Target, a DUF937 domain-containing protein from Gammaproteobacteria: MDLIELGAQLLSDNLGLTVDSDTIRSALSGLLGDGQGGIDLAGLASQMMASGGLQSALESWLGDGANAPISASSIMDILGEGNVADFAGKVGTDTGTAAQGLSDVLPQLMDKASSGGSLLQSSGGLGGLMNAASAFLK

Starting binder: SEEEEIEEIEEQLRALLKILDALEEILDMMEKKRPSKALEAMKRIARRLKRRVERALKKGPSKSKYKRAISLATIFLQAAEQRIAKLAEENS

In silico complex, binder last:
């Protein structure tokens, strides 16, 4: 089960959505997708690093122990209130309810991504990081 | 074999420790040039991930704990690259 499908299932269960699963998956891909059929978890984490209120939650998600919750308002800050409202309309709920559901589901998606990753495919190079750091230090 | 797979995974974990050590040094250099809360957060996360990897290796082979540590470190390293690139754009 890919992360978009898992996220759609979790949101449907969490919010009691009655629209079909293809509709939920399509809406979720438009909201969280990486353009490759997955979820842009690295991009979300990068945005959380920029937000002073979310850095602690990110630290818990990437560290040991239970994932710290984030608020529905933080979801709207990260994803954009308009984008969350559009998603909510597509799946038949209101913006606040959608934001709350997303706040419950995203930590679970991070947890699932971390438990199911391929070790051979996770050997991304250090090169891009070194290039970015060199640009900063110029 | 299962033993060979576990040894390869353990090698990756030890390589990640070295990468995270190097990243902390790079982040220290970057903070000296231009402090930011994002750089400080990345240093804290790198240290937490190092502790996670060290604990997993100390407790003995657990493929699930090993894979989780590698996946989290990979997500973090990709996110750190994106954030550092963004900071470099803002700095120029």
């Amino acid at each position: 089960m890919d992360l978009i499908e898992l996220g759609a299932q979790l949101l449907s269960d969490n919010l009691g959505l009655t629209v079909d699963s293809d509709t939920i998956r399509s809406a979720l891909s438009g909201l969280l997708g990486d353009g490759q059929g997955g979820i842009d978890l690295a991009g979300l984490a990068s945005q959380m690093m920029a937000s002073g209120g979310l850095q602690s939650a990110l630290e818990s998600w990437l560290g040991d122990g239970a994932n710290a919750p984030i608020s529905a308002s933080s979801i709207m800050d990260i994803l954009g209130e308009g984008n969350v409202a559009d998603f909510a309309g597509k799946v038949g709920t209101d913006t606040g309810t959608a934001a709350q559901g997303l706040s419950d589901v995203l930590p679970q998606l991070m947890d699932k991504a971390s438990s199911g990753g391929s070790l051979l495919q996770s050997s991304g190079g250090l090169g891009g990081l070194m290039n970015a750091a060199s640009a900063f230090l110029k | 074999s299962e033993e060979e797979e576990i040894e390869e995974i353990e090698e990756q974990l030890r390589a990640l420790l070295k990468i995270l050590d190097a990243l902390e040094e790079i982040l220290d250099m970057m903070e000296k040039k231009r402090p930011s809360k994002a750089l400080e957060a990345m240093k804290r996360i790198a240290r937490r991930l190092k502790r996670r990897v060290e604990r997993a290796l100390k407790k003995g082979p657990s493929k699930s704990k090993y894979k989780r540590a590698i996946s989290l470190a990979t997500i973090f390293l990709q996110a750190a690259e994106q954030r550092i690139a963004k900071l470099a754009e803002e700095n120029s």

All structures and effects on binding described here were predicted by computation, and none was measured.

## Mutant 1

R68Y, L72S and A80S changed the binder's third helix. Arg68 had formed a salt bridge with target Asp111 and a hydrogen bond with target Ser114. Leu72 had contacted target Leu62 and Ser114, and Ala80 had grazed target Met49. The mutant was predicted to be deleterious and was dropped. It could not be placed reliably on the target, perhaps because it lacked both the salt bridge and the leucine's nonpolar surface.

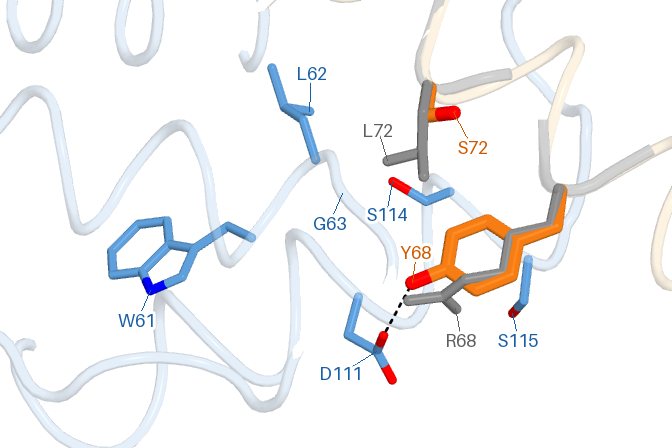
R68Y and L72S near target Leu62, Asp111 and Ser114, with old side chains gray, new ones orange and target residues blue. The close-ups each come from a single predicted structure, whose polar contacts are dashed; some don't hold up in repeat predictions, and the text doesn't count them.

## Mutant 2

M30F replaced a first-helix methionine lying against target Ala133, Phe136 and Leu137, while R68T removed the arginine paired with target Asp111. This mutant ranked far lower than the starting design. No dependable binding arrangement emerged. Loss of Arg68, shared with mutant 1, was a possible cause, as was crowding by the rigid phenyl ring.

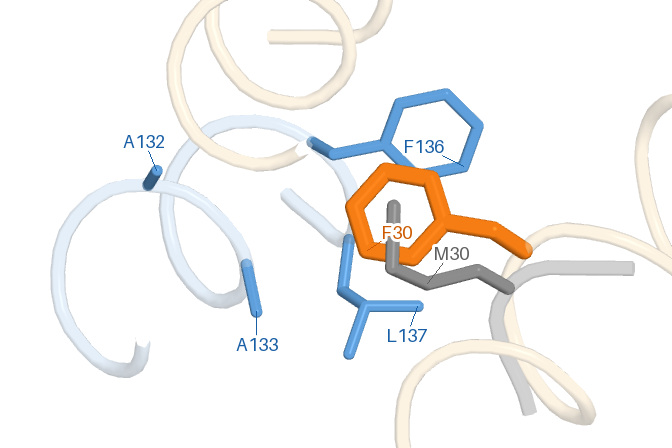
M30F laid onto the earlier design's pose, near target Ala133, Phe136 and Leu137.

## Mutant 3

R48K altered a second-helix arginine paired with target Glu59, and L72K replaced the leucine beside target Leu62 and Ser114. The pair was computed to be favorable and was carried forward. Lys48 touched target Gly63 in place of the salt bridge. Lys72 still contacted target Leu62, and it added a salt bridge to target Asp111 and hydrogen bonds to the backbone of target Trp61 and Gly63. A long chain with a charged tip probably suited this mixed surface.

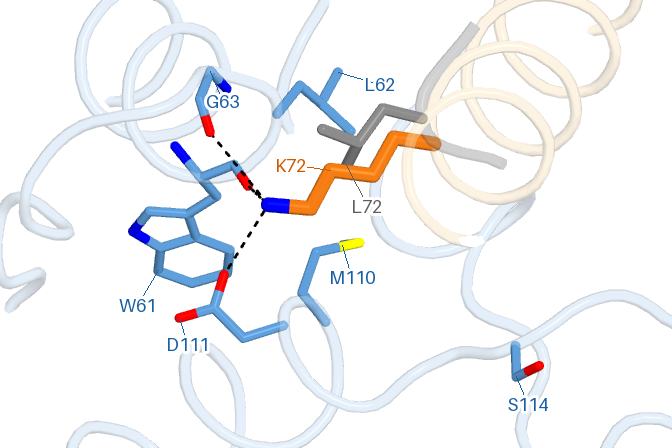
L72K among target Trp61, Leu62, Gly63 and Asp111.

## Mutant 4

A38T and A41F enlarged two second-helix alanines. Ala38 had brushed target Met49 and Gln55, and Ala41 had contacted target Gln55. The mutant ranked higher and became the best design so far. Thr38 remained peripheral, whereas Phe41 spread across target Met49, Gln55, Leu58 and Glu59. The ring plausibly covered nonpolar surface beyond alanine's reach, although neither change was tested alone.

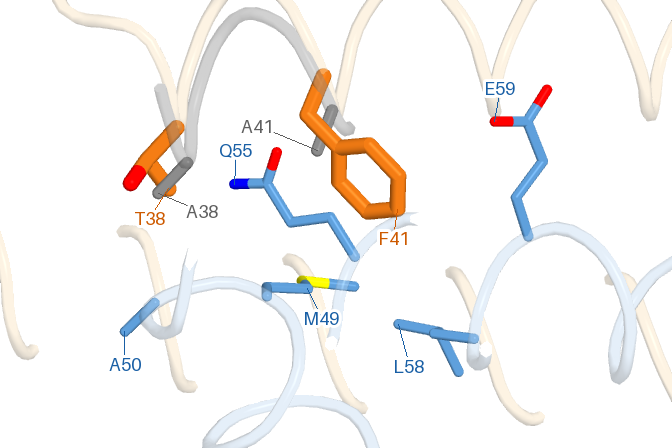
A41F and A38T beside target Met49, Gln55, Leu58 and Glu59.

## Mutant 5

I75L and N91I lay in the third helix, where Ile75 had contacted target Leu41 and Met110, and Asn91 had touched target Phe136. Their combined effect was predicted to be neutral, and they were not kept. Both new residues retained those partners, and Leu75 also reached target Ala42, suggesting that either isomer fitted there.

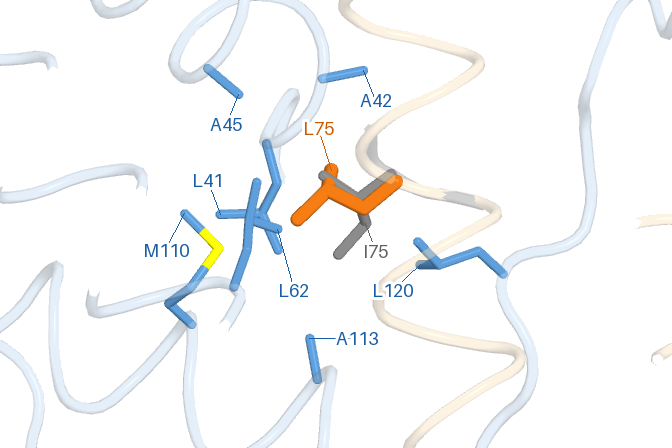
I75L near target Leu41, Ala42 and Met110.

## Mutant 6

In the first helix, I19L and M29Y replaced residues resting on target Leu119 and Leu137, respectively. The mutant ranked level with the best design so far, which was retained. Leu19 shifted to target Leu126, and Tyr29 only skimmed target Leu137. Trading one leucine partner for another may have gained little.

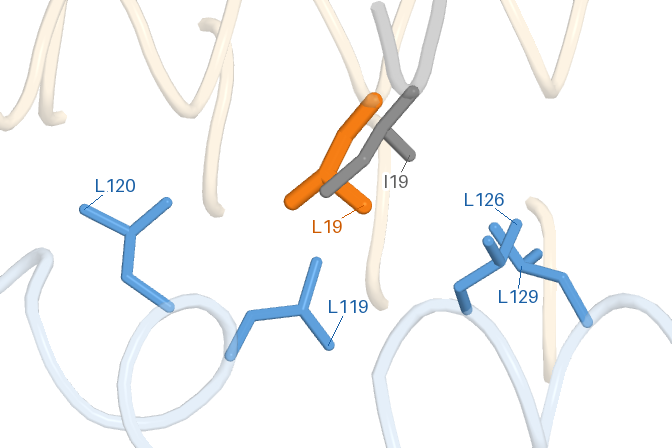
I19L near target Leu119 and Leu126.

## Mutant 7

I26L, K37N and E89R spanned all three helices. Ile26 had lain against target Leu129 and Met130, Lys37 had grazed target Gln55, and Glu89 had no lasting partner. The combination was predicted to be beneficial and was adopted. Leu26 kept its predecessor's contacts and reached target Ala133, while Asn37 stayed marginal and Arg89 made no stable contact. A closer nonpolar fit was a plausible explanation, but the three effects could not be separated.

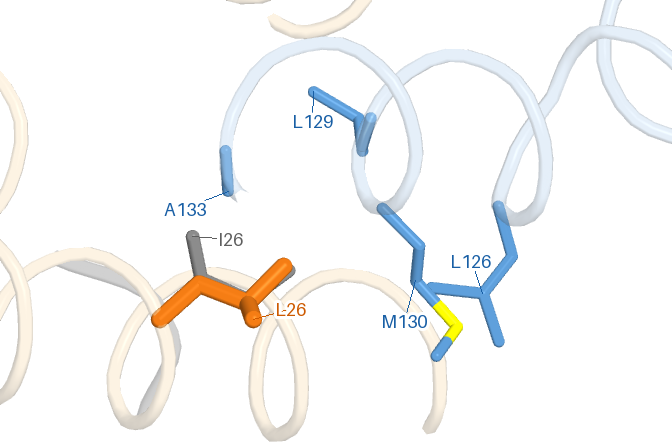
I26L against target Leu129, Met130 and Ala133.

## Mutant 8

L16Y and N91W placed aromatic rings toward opposite ends of the binder. Leu16 had contacted target Leu120, and Asn91 had touched target Phe136 and hydrogen-bonded to its backbone. The computed effect was neutral, so neither change was kept. Tyr16 extended to target Leu119, and Trp91 stayed against target Phe136 without the hydrogen bond. Binder Lys33 lost its hold on target Leu137, so gains and losses may have cancelled.

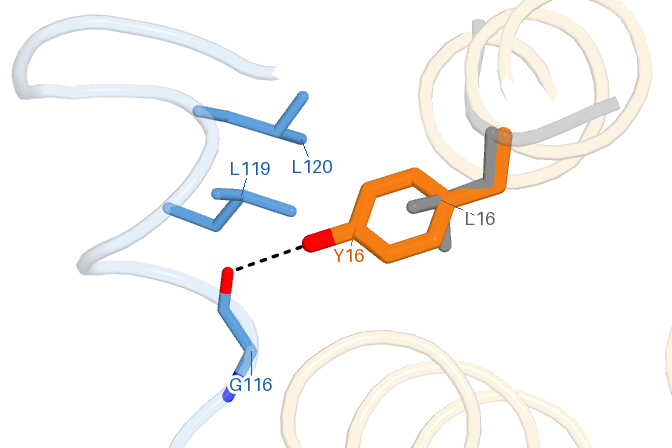
L16Y beside target Leu119 and Leu120.

## Mutant 9

F41Y added a hydroxyl to the ring covering target Met49, Gln55, Leu58 and Glu59. K48N removed a lysine by then paired with target Glu59, and Q82F replaced a glutamine loosely touching target Asp40, Ala42, Gly43 and Ser46. The set was computed to be strongly unfavorable and was discarded. Tyr41 hydrogen-bonded to the backbone of target Gln55 and Glu59, Asn48 hydrogen-bonded to target Glu59, and Phe82 settled against target Ala42, Gly43 and Ser46. These contacts did not explain the large drop, although losing the salt bridge or burying a hydroxyl may have contributed.

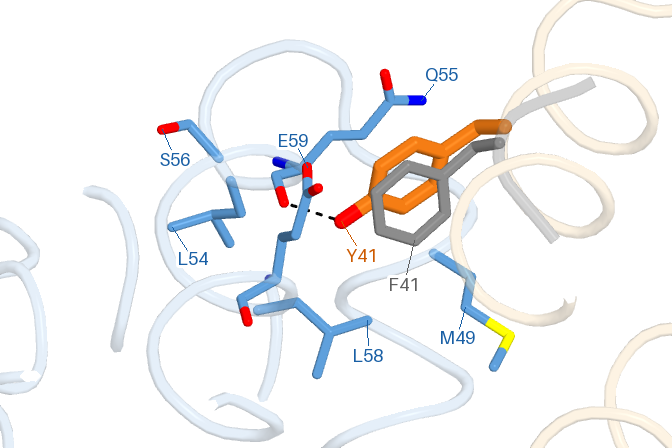
F41Y near target Met49, Gln55, Leu58 and Glu59.

## Mutant 10

N37D, M42I, T74S and R83Q were combined. Asn37 had grazed target Gln55, Met42 had contacted target Met49, and Thr74 had skimmed the target around Gly116 and Leu119. Arg83 had hydrogen-bonded to the backbone of target Ser46 and lain along target Met49 and Ala50. The mutant ranked lower and was set aside. The first three positions engaged the target much as before. Gln83 held target Ser46 and Met49 but no longer Ala50, so its shorter reach was one possible cost.

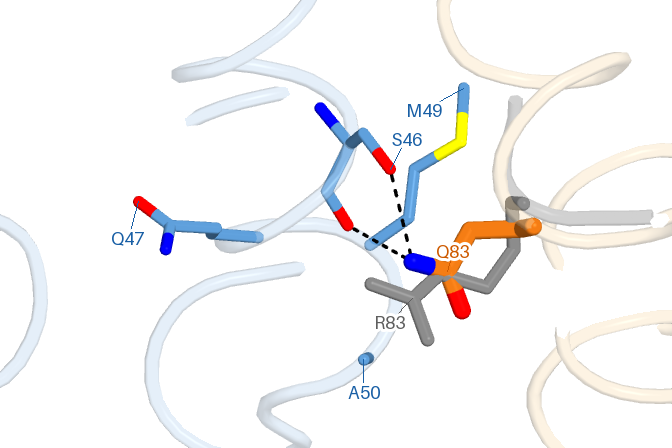
R83Q beside target Ser46, Met49 and Ala50.

## Mutant 11

N37S and T38I changed the start of the second helix, where Asn37 had brushed target Gln55 and Thr38 now contacted target Met49. The prediction was neutral, leaving the best design so far in place. Ser37 remained peripheral and Ile38 moved to target Ala50, apparently an even exchange.

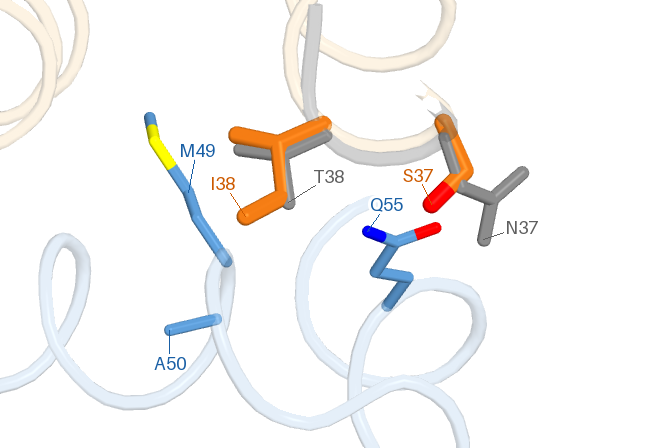
T38I and N37S near target Met49, Ala50 and Gln55.

## Mutant 12

Q12L replaced a first-helix glutamine that had grazed target Gly116 and Gly117. A79L enlarged a third-helix alanine nestled among target Ala42, Ala45, Ser46 and Met49. Together they were predicted to be strongly deleterious and were rejected. The modelled complex was too uncertain to assign contacts. Leucine may have been too large where Ala79 let the helices approach closely, although Q12L could not be excluded as a cause.

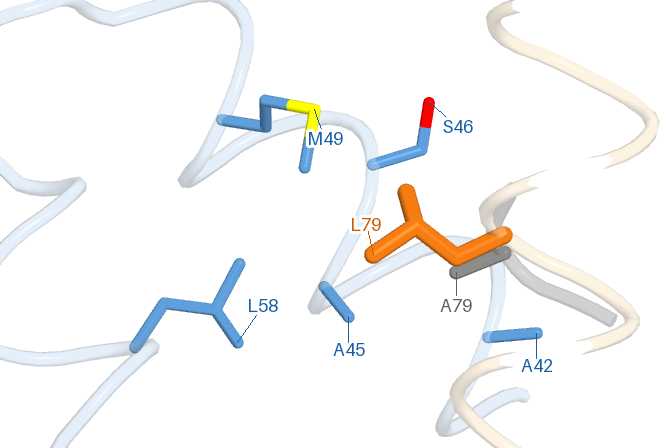
A79L among target Ala42, Ala45, Ser46 and Met49.

## Mutant 13

K32A removed a lysine with no persistent partner. S71V replaced a serine that had touched target Ser114 and hydrogen-bonded to the backbone of target Ala113, and T74N altered the threonine skimming target Leu119. The mutant ranked about equally and was not pursued. Val71 contacted target Ala113, Ser114 and Gly117, perhaps offsetting the lost hydrogen bond. Ala32 stayed clear of the target, and Asn74 made only glancing contacts.

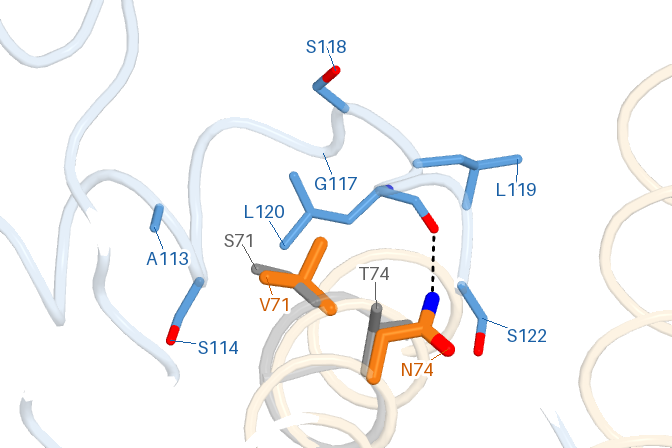
S71V and T74N near target Ala113, Ser114, Gly117 and Leu120.

## Mutant 14

Q12M, F76H, Q82R and A85D were introduced together. Phe76 had rested on target Met49 and Leu62, while Gln12, Gln82 and Ala85 had lightly touched the target near Gly116, Asp40 and Ala132, respectively. The result was computed to be unfavorable, and the changes were dropped. Met12 reached target Leu120, Arg82 formed a salt bridge with target Asp40, and Asp85 remained marginal. His76, however, hardly engaged target Met49 and Leu62, a loss of nonpolar contact that may have outweighed the additions.

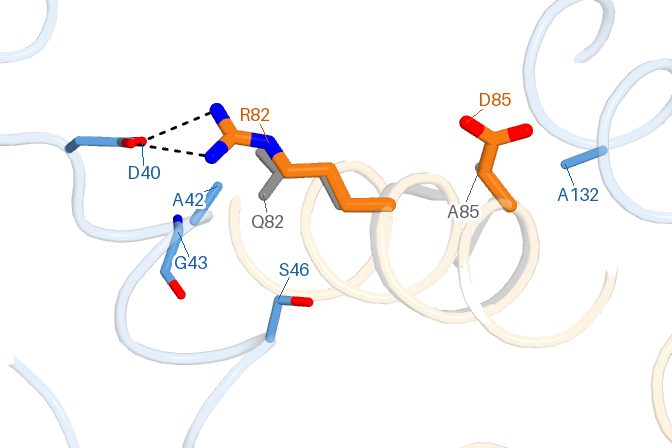
Q82R and A85D near target Asp40, Ala42 and Ala132.

## Mutant 15

F41S, L49Y and A88S each introduced a hydroxyl. Phe41 had covered target Met49, Gln55, Leu58 and Glu59, Leu49 had grazed target Leu62, and Ala88 had contacted target Ala135 and Phe136. This mutant ranked much lower and was discarded. Tyr49 contacted target Leu62 and Ser88 hydrogen-bonded to the backbone of target Ala132, but Ser41 retained only target Gln55. Losing the ring was the likeliest cause, consistent with mutant 4.

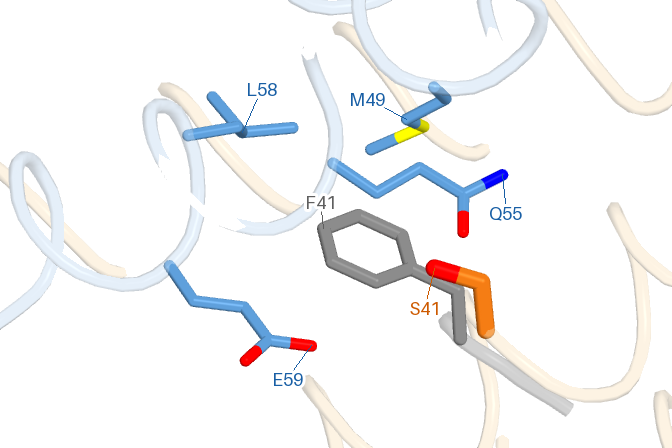
F41S near target Met49, Gln55, Leu58 and Glu59.

## Mutant 16

A15E changed a first-helix residue with no regular partner, and M42I, I45M and L49F lay along the second helix. Met42 had contacted target Met49, Ile45 had contacted target Glu59, and Leu49 had grazed target Leu62. The combination was predicted to be beneficial and was kept. Glu15 remained unengaged, and Ile42 preserved the contact with target Met49. Met45 spanned target Glu59 and Leu62, and Phe49 also settled on that leucine. Fuller burial of target Leu62 seemed the likeliest reason, since M42I had also appeared in the lower-ranking mutant 10.

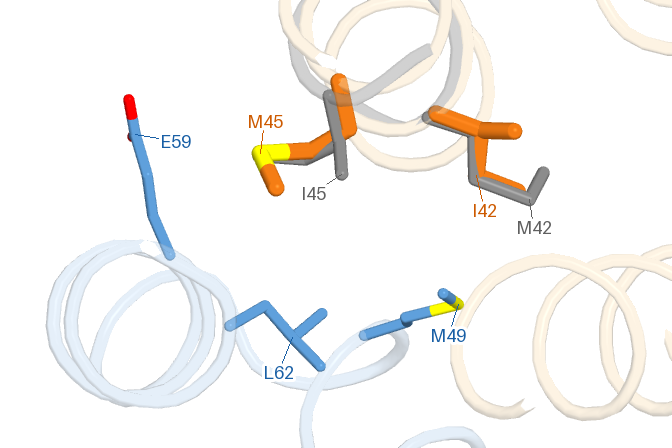
I45M and M42I beside target Met49, Glu59 and Leu62.

## The best design and the target's preferences

The best design overall carried the changes of mutants 3, 4, 7 and 16. It ranked far higher than the starting design, with a confidently predicted interface.

Final binder: SEEEEIEEIEEQLRELLKILDALEELLDMMEKKRPSNTLEFIKRMARKFKRRVERALKKGPSKSKYKRAISKATIFLQAAEQRIAKLARENS

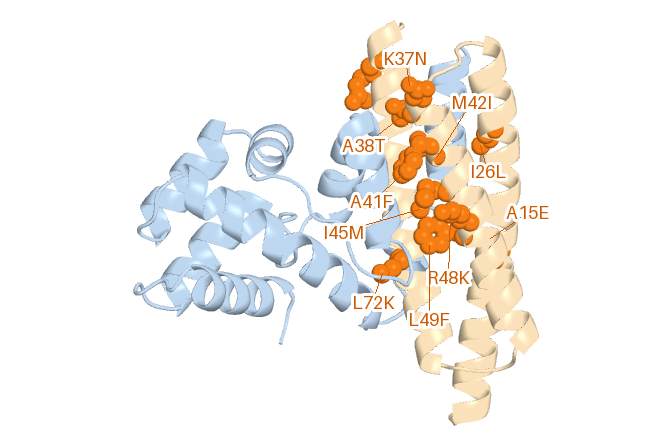
The final complex, with the target pale blue, the binder pale orange and the changed side chains as orange spheres.

Because changes were always combined, preferences at single positions were inferred. The predictions favored nonpolar coverage of two target surfaces. Target Met49, Leu58 and Leu62 were covered by binder Phe41, Ile42, Met45, Phe49 and Phe76. The target helix from Leu129 to Leu137 was met by binder Leu23, Leu26, Met30, Leu87 and Ala88.

Around these surfaces, the predictions favored long, positively charged binder residues. Lys72 paired with target Asp111, Arg44 and Lys48 paired with target Glu59, and Lys33 and Arg83 hydrogen-bonded to the target backbone. A small side chain appeared to suit binder position 79.

The predictions argued for avoiding serine or tyrosine at binder position 41, histidine at 76 and added bulk at 30 or 79, and for caution in replacing Arg68 or Arg83. Extra hydrogen bonds or a new salt bridge did not by themselves ensure better predicted binding.